# Side-chain replacements in a minibinder against a DUF6876 protein

The target was a DUF6876 domain-containing protein from Alphaproteobacteria: MDKTEIGQFKNELAQFNGAERFYRHPMNQQILFTDGVKFFAERAGAFWLLDILATELNEIRKVEEFIVVRLNVTGSKAVLISDDGNDNVLHTKNISLTDAPEGEWKFYMVVADRDANDRVTMTTIMLPSEY

The starting design was a 76-residue minibinder: MSIREKIEKEAKEYFGDEFEEFKKEFKKFRKEGNYSQKAYEKVEKLYEKLEDSFDELYAILSNEEIDEFRKLFFKN

In silico complex, binder last:
């Protein structure tokens, strides 16, 4: 994806302003993702990102109401950094090789449901424009 | 029988050898940090063979048992 295509891709992502459909992650049925996140994963070749969020952040999302996820791609390498929205880093992952487009890509993981004992039962991965 | 022992027994019964291969390859994928399309395709193909088995396993476990399964399976 060249620089012009990346700019167009960012504009397309900004058009997602509210989730109409939610998709359940196949390995973790407590993780949902929006139409906008599905669009990102398809166009960026980044379904692996959803797998990492659904697995490595599974325990973290149970105790954090709101998580900011950043995928910072430089060349063919990336850093995945997640924080609580207050500059407290929760998770970092170095990525040695990715096909994802260059740039900074941002997502939220937000509690979507709780049981009668206030335990988190659903968390949604969404674009900031869908929040 | 402990929750862990039940989970391991049920996972082996429903997933068989294909789950052990997936578990090995997914752990390798996560550890190496190579998230190219080619590296991911191998893991994705293994998962596709197991998708119905995840549904079957989750249908017979309690919510607490499913939580323990995720902790055991998703551990780094």
């Amino acid at each position: 994806m060249d620089k012009t295509e990346i700019g167009q891709f960012k504009n397309e992502l900004a058009q997602f302003n509210g989730a109409e459909r939610f998709y359940r992650h196949p390995m973790n049925q407590q993780i949902l993702f929006t139409d906008g996140v599905k669009f990102f994963a398809e166009r960026a070749g980044a379904f692996w990102l959803l797998d990492i969020l659904a697995t490595e952040l599974n325990e973290i999302r149970k105790v954090e109401e709101f998580i900011v996820v950043r995928l910072n791609v430089t060349g063919s390498k990336a850093v995945l950094i997640s924080d609580d929205g207050n500059d407290n880093v929760l998770h970092t992952k170095n990525i040695s090789l990715t096909d994802a487009p260059e740039g900074e890509w941002k997502f939220y993981m937000v509690v979507a449901d709780r049981d009668a004992n206030d335990r988190v039962t659903m968390t949604t991965i969404m674009l900031p424009s869908e929040y | 029988m402990s929750i862990r022992e039940k989970i391991e027994k049920e996972a082996k019964e429903y997933f068989g050898d294909e789950f052990e291969e997936f578990k090995k390859e997914f752990k390798k994928f996560r550890k190496e940090g190579n998230y190219s399309q080619k590296a991911y395709e191998k893991v994705e193909k293994l998962y596709e063979k197991l998708e119905d088995s995840f549904d079957e396993l989750y249908a017979i476990l309690s919510n607490e048992e499913i939580d323990e399964f995720r902790k055991l399976f998703f551990k780094n």

The site centred on a helical stretch of the target carrying W48, D51, I52, T55, E56, N58, E59 and K62. A target loop from P26 to Q30 and a segment from K93 to D99 completed it. The binder met this surface with helices 2, 3 and 4 and its own loop from G33 to S36.

All structures and binding effects here were computed, and would need experiments to confirm them. Each variant was made from the best design so far, called the working design, and compared with it.

## 1. Position 70

The replacement was R to T at position 70, in helix 4. R70 had hydrogen-bonded to target N28, touched Q30 and sat near the positively charged R61.

Per the model, this probably boosted affinity, and the variant became the working design. T70 hydrogen-bonded to target N58, and binder D67 gained a salt bridge to target R119. Removing a positive charge beside target R61 may have relieved repulsion.

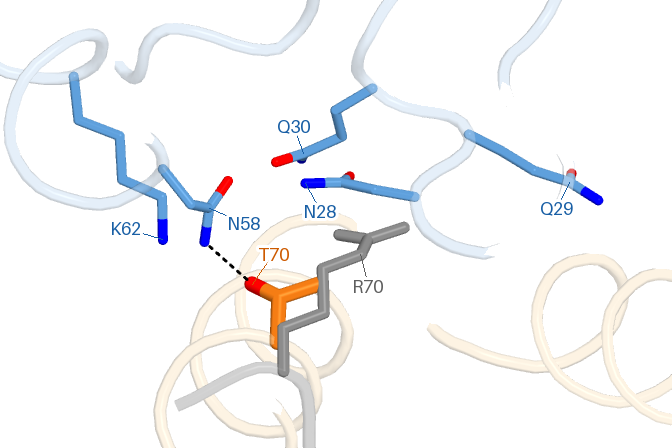
R to T at position 70, with the old side chain gray, the new one orange and target residues including N28, Q30 and N58 blue. In every panel, a dashed line is a polar contact in that particular model; the discussion ignores those that don't recur across predictions.

## 2. Positions 36, 37 and 70

This variant combined S to N at position 36, Q to I at 37 and T to E at 70. The backbones of S36 and Q37, where the loop entered helix 3, had bonded to target L97 and D99 respectively. T70 had bonded to target N58.

The variant was predicted to be a much weaker binder than the working design. N36 touched target D99 and I37 touched target G45, but the backbone bonds were gone. Their loss may have outweighed the salt bridge E70 gained to target K62.

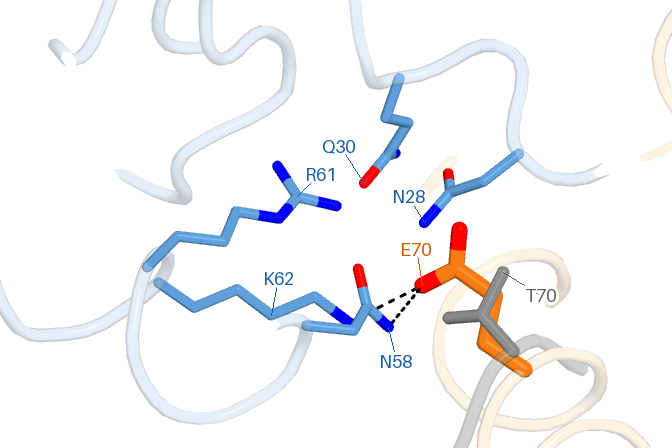
T to E at position 70, near target N58, R61 and K62.

## 3. Position 37

Q to N at position 37 shortened a residue whose backbone had bonded to target D99.

The change seemed to hurt predicted binding and was dropped. N37 kept that bond and also rested against target D99, so the contacts did not explain the decline.

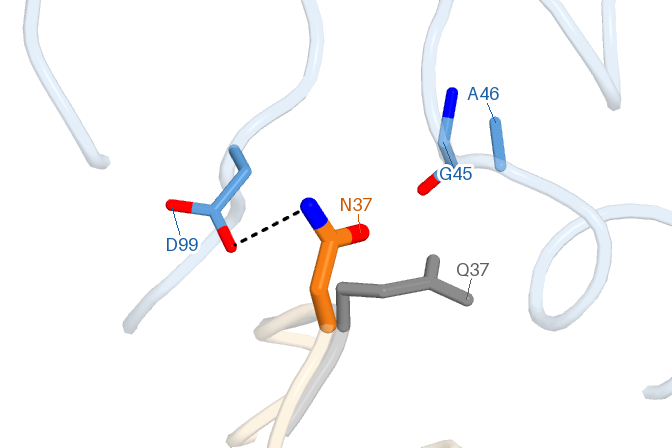
Q to N at position 37, with target G45, A46 and D99.

## 4. Position 26

F to N at position 26, in helix 2, replaced a ring that had lain against target M27, D51 and T55.

Per the model, this probably impaired recognition severely, and F26 stayed. N26 reached only target M27, and nearby binder G33 lost its backbone pairing with target S96. A small polar amide likely could not fill the space between the target's loop and helix.

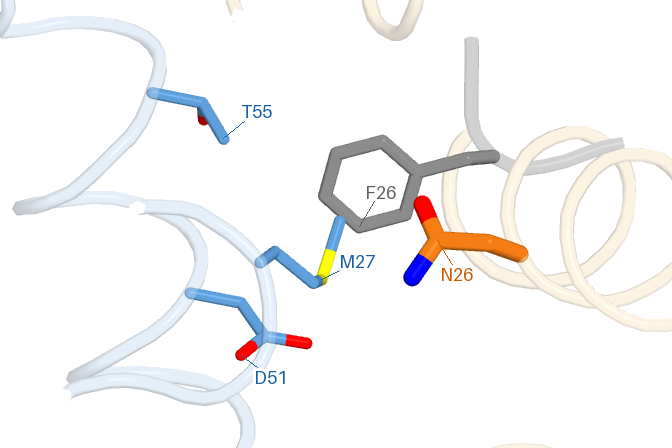
F to N at position 26, with target M27, D51 and T55.

## 5. Positions 35, 37 and 71

The replacements were Y to F at position 35, Q to N at 37 and K to Y at 71. Y35 had nestled among target W48, I52, K93 and I95, hydrogen-bonding to K93. Q37 had bonded to target D99, and K71, in helix 4, had touched target E59.

The modelled variant probably bound about as tightly and was not kept. F35 lost the bond to target K93 but retained the ring contacts, while N37 and Y71 kept their predecessors' partners. The hydroxyl at 35 therefore looked dispensable, although opposing effects could have cancelled.

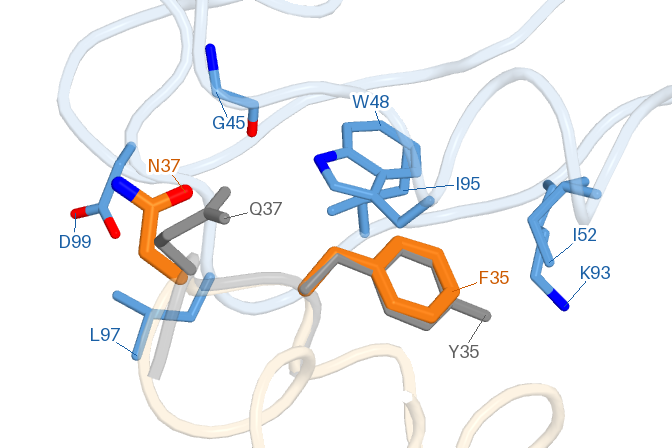
Y to F at position 35 and Q to N at 37, with target W48, I52, K93, I95 and D99.

## 6. Positions 58, 70 and 74

This variant carried Y to Q at position 58, T to I at 70 and F to L at 74. Y58, in helix 3, had lain along target M27 to Q29, bonding to the M27 backbone. In helix 4, T70 had bonded to target N58, and F74 had touched target M27, N28 and T55.

According to the prediction, the variant held the target better, and it became the working design. Q58 bonded to the backbone of target P26 and Q29. I70 settled against target M27, N28 and T55, while L74 met target T55 and E56. Isoleucine thus took over the former partners of F74, suggesting that the two aliphatic side chains fitted well together.

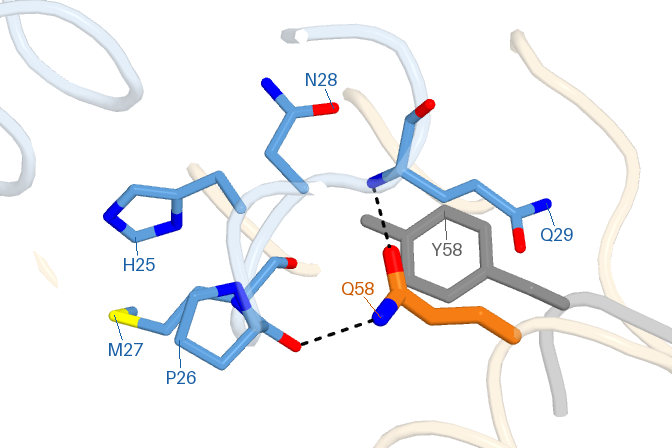
Y to Q at position 58, beside target H25 to Q29.

## 7. Position 37

Q to N at position 37 was tried on the new working design, where Q37 had touched target G45 and bonded to D99.

Per the model, affinity was probably unaltered, and Q37 stayed. N37 kept the backbone bond and leaned on target D99 instead of G45. Set beside variant 3, this suggested that the effect depended on the surrounding sequence.

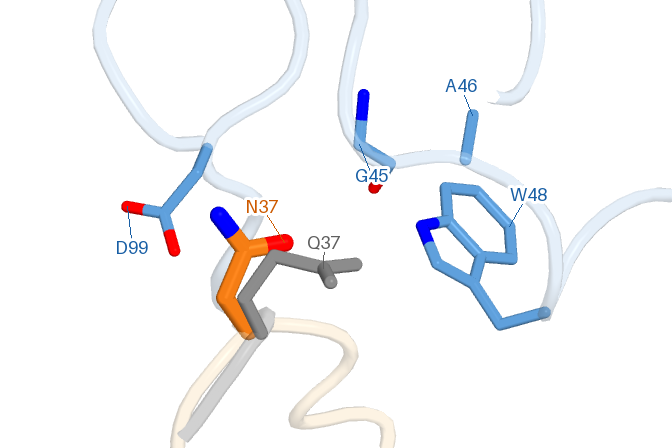
Q to N at position 37, with target G45, W48 and D99.

## 8. Positions 63, 73 and 74

Helix 4 received N to D at position 63, F to H at 73 and L to R at 74. N63 had touched target Q30, F73 target M27, and L74 target T55 and E56.

The variant was computed to be a far weaker binder and was discarded. D63 only grazed target Q30, H73 stayed on target M27, and R74 added a salt bridge to target E59. Binder F26 lost contact with target T55. Placing polar groups where hydrophobic ones had been may have cost more than the salt bridge returned.

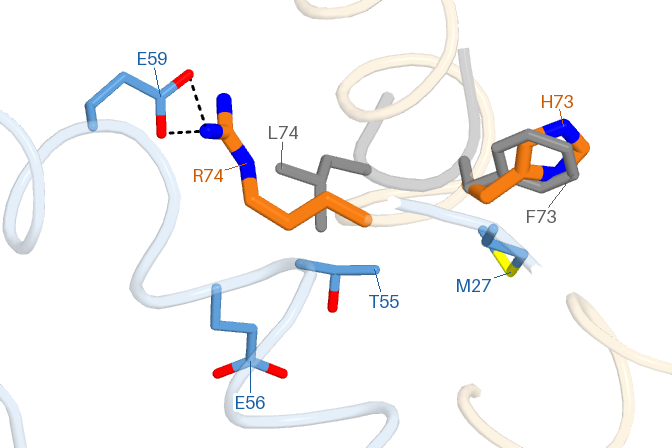
L to R at position 74 and F to H at 73, with target M27, T55, E56 and E59.

## 9. Position 74

L to F at position 74 restored the starting residue. L74 had rested on target T55 and E56.

The change seemed to hurt predicted binding badly, so leucine stayed. F74 touched target M27 and T55, while binder Y47 lost a hydrogen bond to target D51. With binder I70 now against the same target residues, the larger ring may have crowded the interface.

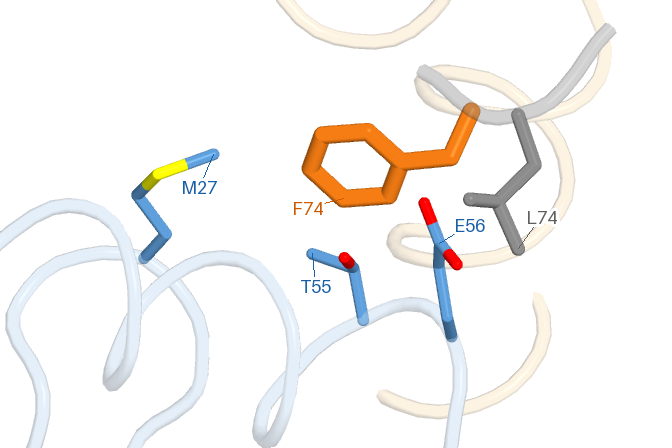
L to F at position 74, with target M27, T55 and E56.

## 10. Positions 37, 47 and 72

The replacements were Q to N at position 37, Y to Q at 47 and L to I at 72. Q37 had contacted target G45 and D99. Y47, in helix 3, had touched target P26, M27 and D51, hydrogen-bonding to the last. L72 had made no lasting contact.

Per the model, the combination probably enhanced recognition, and all three were carried forward. N37 leaned on target D99, and I72 stayed off the target. Q47 kept target P26, M27 and the D51 bond without otherwise pressing on D51. A slimmer polar side chain may have suited that carboxylate, but its contribution was not isolated.

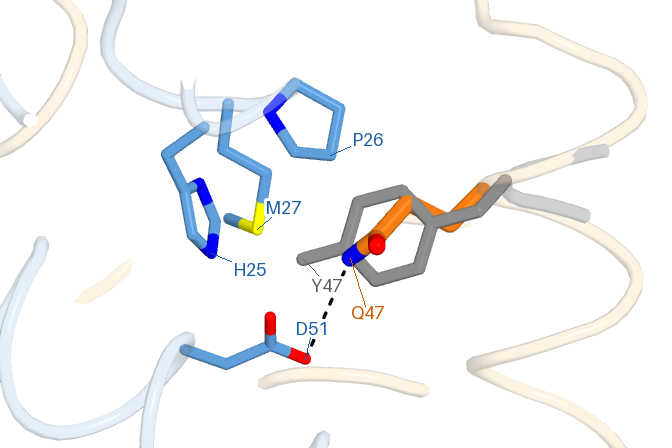
Y to Q at position 47, with target P26, M27 and D51.

## 11. Positions 26, 58 and 69

This variant combined F to M at position 26, Q to M at 58 and F to L at 69. F26 had spanned target M27, D51 and T55, Q58 had bonded to the backbone of target P26 and Q29, and F69, in helix 4, had grazed target M27.

In the model it probably bound much less tightly, and it was dropped. M26 reached only target M27, M58 lay on target M27 and Q29 without side-chain hydrogen bonds, and L69 had no stable partner. The losses at 26 echoed variant 4, though those at 58 may also have mattered.

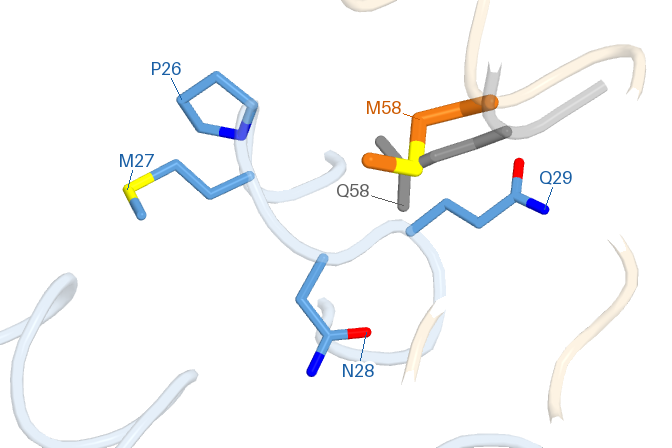
Q to M at position 58, beside target P26 to Q29.

## 12. Positions 7, 30 and 47

The replacements were I to V at position 7, R to F at 30 and Q to E at 47. I7, in helix 1, had been off the interface. R30, in helix 2, had touched target I52 and formed a salt bridge with E56, close to K93. Q47 had touched target P26 and M27 and bonded to D51.

According to the prediction, the variant held the target about equally well, and it was not adopted. V7 remained off the interface, F30 lay against target D51 and I52, and E47 put a negative charge near target D51. Relief of repulsion from target K93 may have offset the lost polar bonds, but the contacts gave no clear answer.

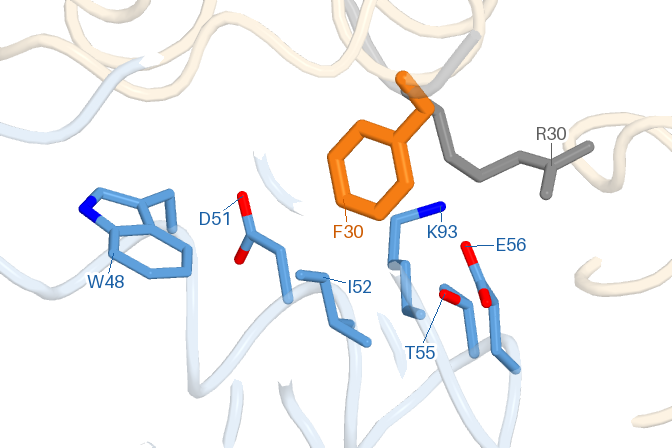
R to F at position 30, with target D51, I52, E56 and K93.

## 13. Positions 32, 35 and 58

This variant carried E to K at position 32, Y to Q at 35 and Q to N at 58. E32, ending helix 2, had brushed target S96. Y35 had sat among target W48, I52, K93 and I95, and Q58 had bonded to target P26 and Q29.

It was predicted to be a weaker binder and was set aside. K32 stayed peripheral, Q35 lost target I52 and K93, and binder N58 lost the side-chain bonds to the target backbone. Either the missing ring or the shorter amide could have been responsible.

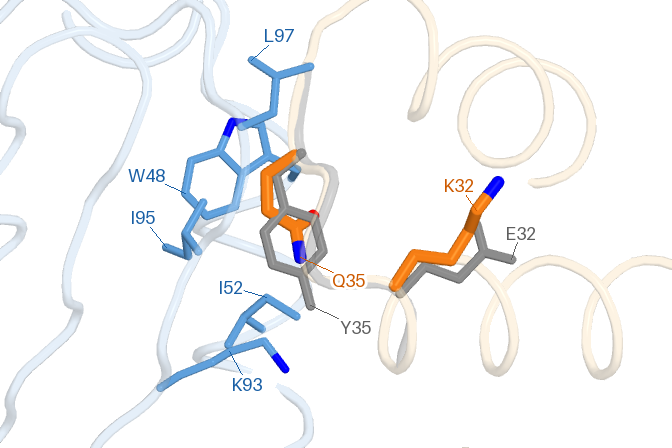
Y to Q at position 35 and E to K at 32, with target W48, I52, K93 and I95.

## 14. Positions 32, 35 and 71

The replacements were E to D at position 32, Y to H at 35 and K to R at 71. E32 and Y35 had the contacts just described, and K71 had formed a salt bridge with target E59.

The changes seemed to do little to predicted binding and were not kept. D32 brushed target S96, and R71 preserved the salt bridge. H35 lost target I52 and the K93 hydrogen bond but still lay against target W48, K93 and I95. A flat aromatic ring may have been enough there.

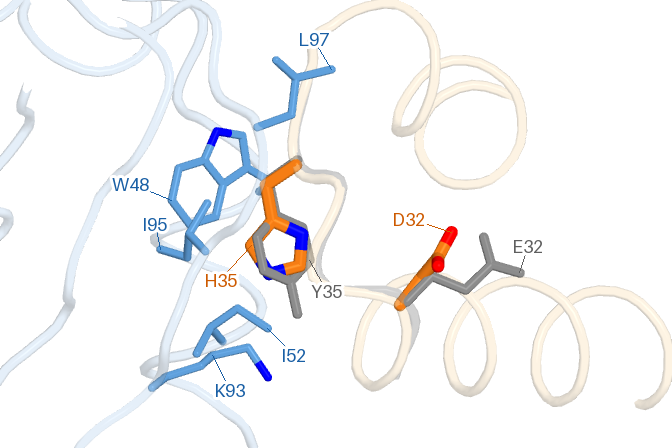
Y to H at position 35 and E to D at 32, with target W48, K93, I95 and L97.

## 15. Positions 33, 35 and 67

This variant combined G to A at position 33, Y to I at 35 and D to A at 67. G33 had paired its backbone with target S96 and L97, and Y35 had bridged target W48 and I52 to K93 and I95. D67, in helix 4, had bonded to target N58 and K62.

Per the model, recognition was probably greatly impaired, and the variant was discarded. A33 and A67 lost those bonds. I35 kept target W48, I95 and L97 but lost I52 and K93. Close backbone pairing may have required glycine's small size and flexibility, though any of the three replacements could have contributed.

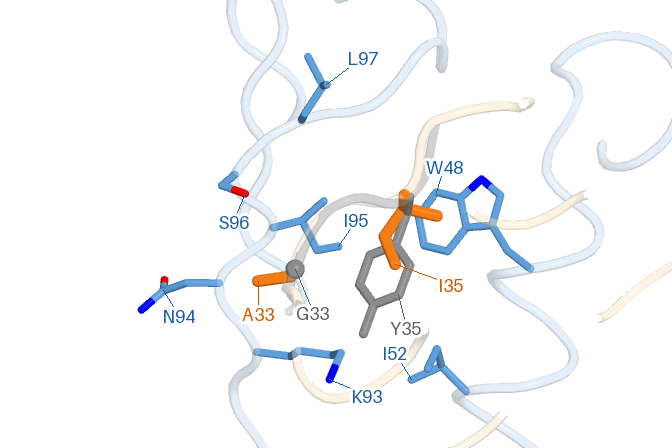
Y to I at position 35 and G to A at 33, with target W48, I52 and K93 to L97.

## 16. Position 51

E to Y at position 51, in helix 3, replaced a residue with no lasting target contact.

The modelled variant probably bound about as tightly, and E51 stayed. Y51 reached target P26 as binder Q47 lost it, so one contact apparently just displaced another.

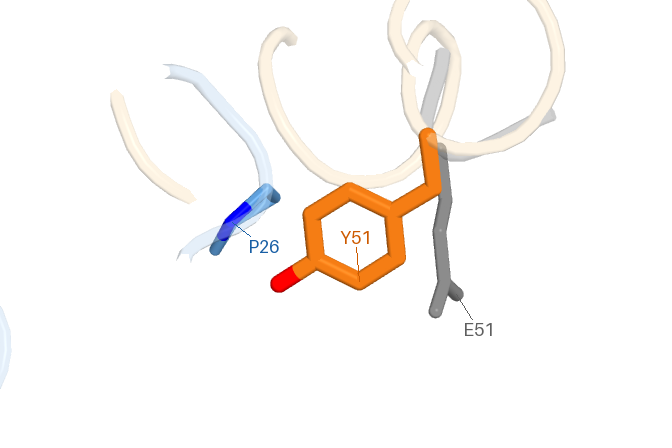
E to Y at position 51, with target P26.

## 17. Position 44

E to L at position 44 changed another helix 3 residue without a stable target partner.

According to the prediction, the binder was no better or worse at holding the target, and E44 stayed. L44 also remained clear of the target, which likely explained the result.

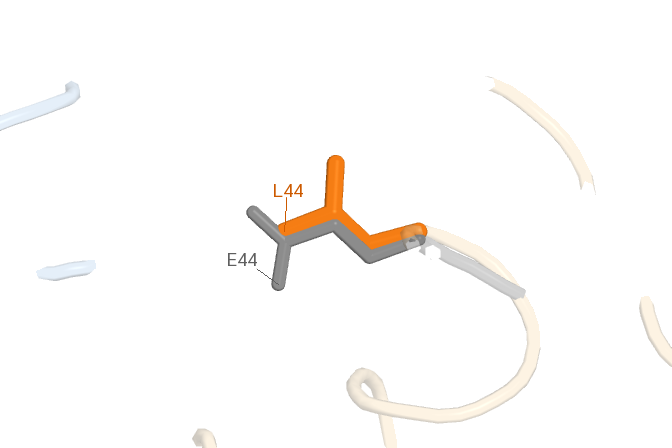
E to L at position 44, with no target residue close enough to draw.

## The final design

Variant 10 was the best overall and was predicted to bind far better than the start. It carried N37, Q47, Q58, I70, I72 and L74.

Its sequence was: MSIREKIEKEAKEYFGDEFEEFKKEFKKFRKEGNYSNKAYEKVEKLQEKLEDSFDELQAILSNEEIDEFIKIFLKN

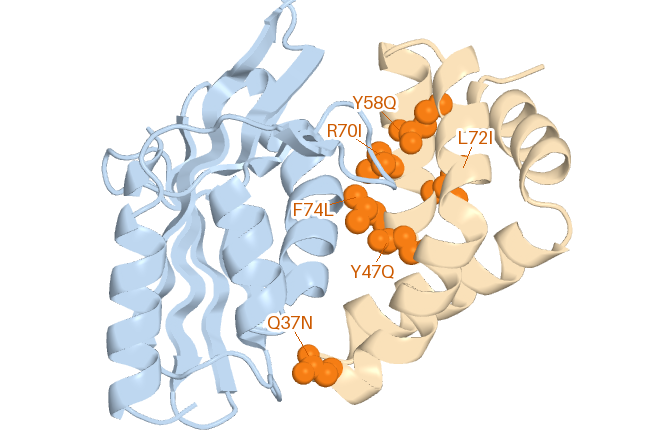
The final complex, with the target pale blue, the binder pale orange and side chains that differ from the start as orange spheres.

## What the predictions favored

The predictions favored a hydrophobic centre over target M27 and T55, supplied by binder F22, F26, F54, I70, F73 and L74. Single replacements gave the firmest evidence: phenylalanine was strongly preferred to asparagine at 26, and leucine to phenylalanine at 74 once I70 was present. At 70, the favored designs had uncharged side chains in place of the arginine near target R61.

Along target S96 to D99, the favored designs kept backbone hydrogen bonds from binder positions 33 and 35 to 37, with glycine at 33, an aromatic ring at 35 and serine at 36. Glutamines at 47 and 58 supplied hydrogen bonds to target D51 and to the backbone of target P26 and Q29, respectively. These preferences were inferred from combined replacements. Binder F29 and Y40 covered target W48 but were never varied.

The predictions argued against variants that disturbed the loop pairing, removed the ring at 26, or put polar residues at 73 and 74 together. New salt bridges did not rescue such variants, and larger or more hydrophobic side chains at the peripheral positions 44 and 51 brought no predicted gain.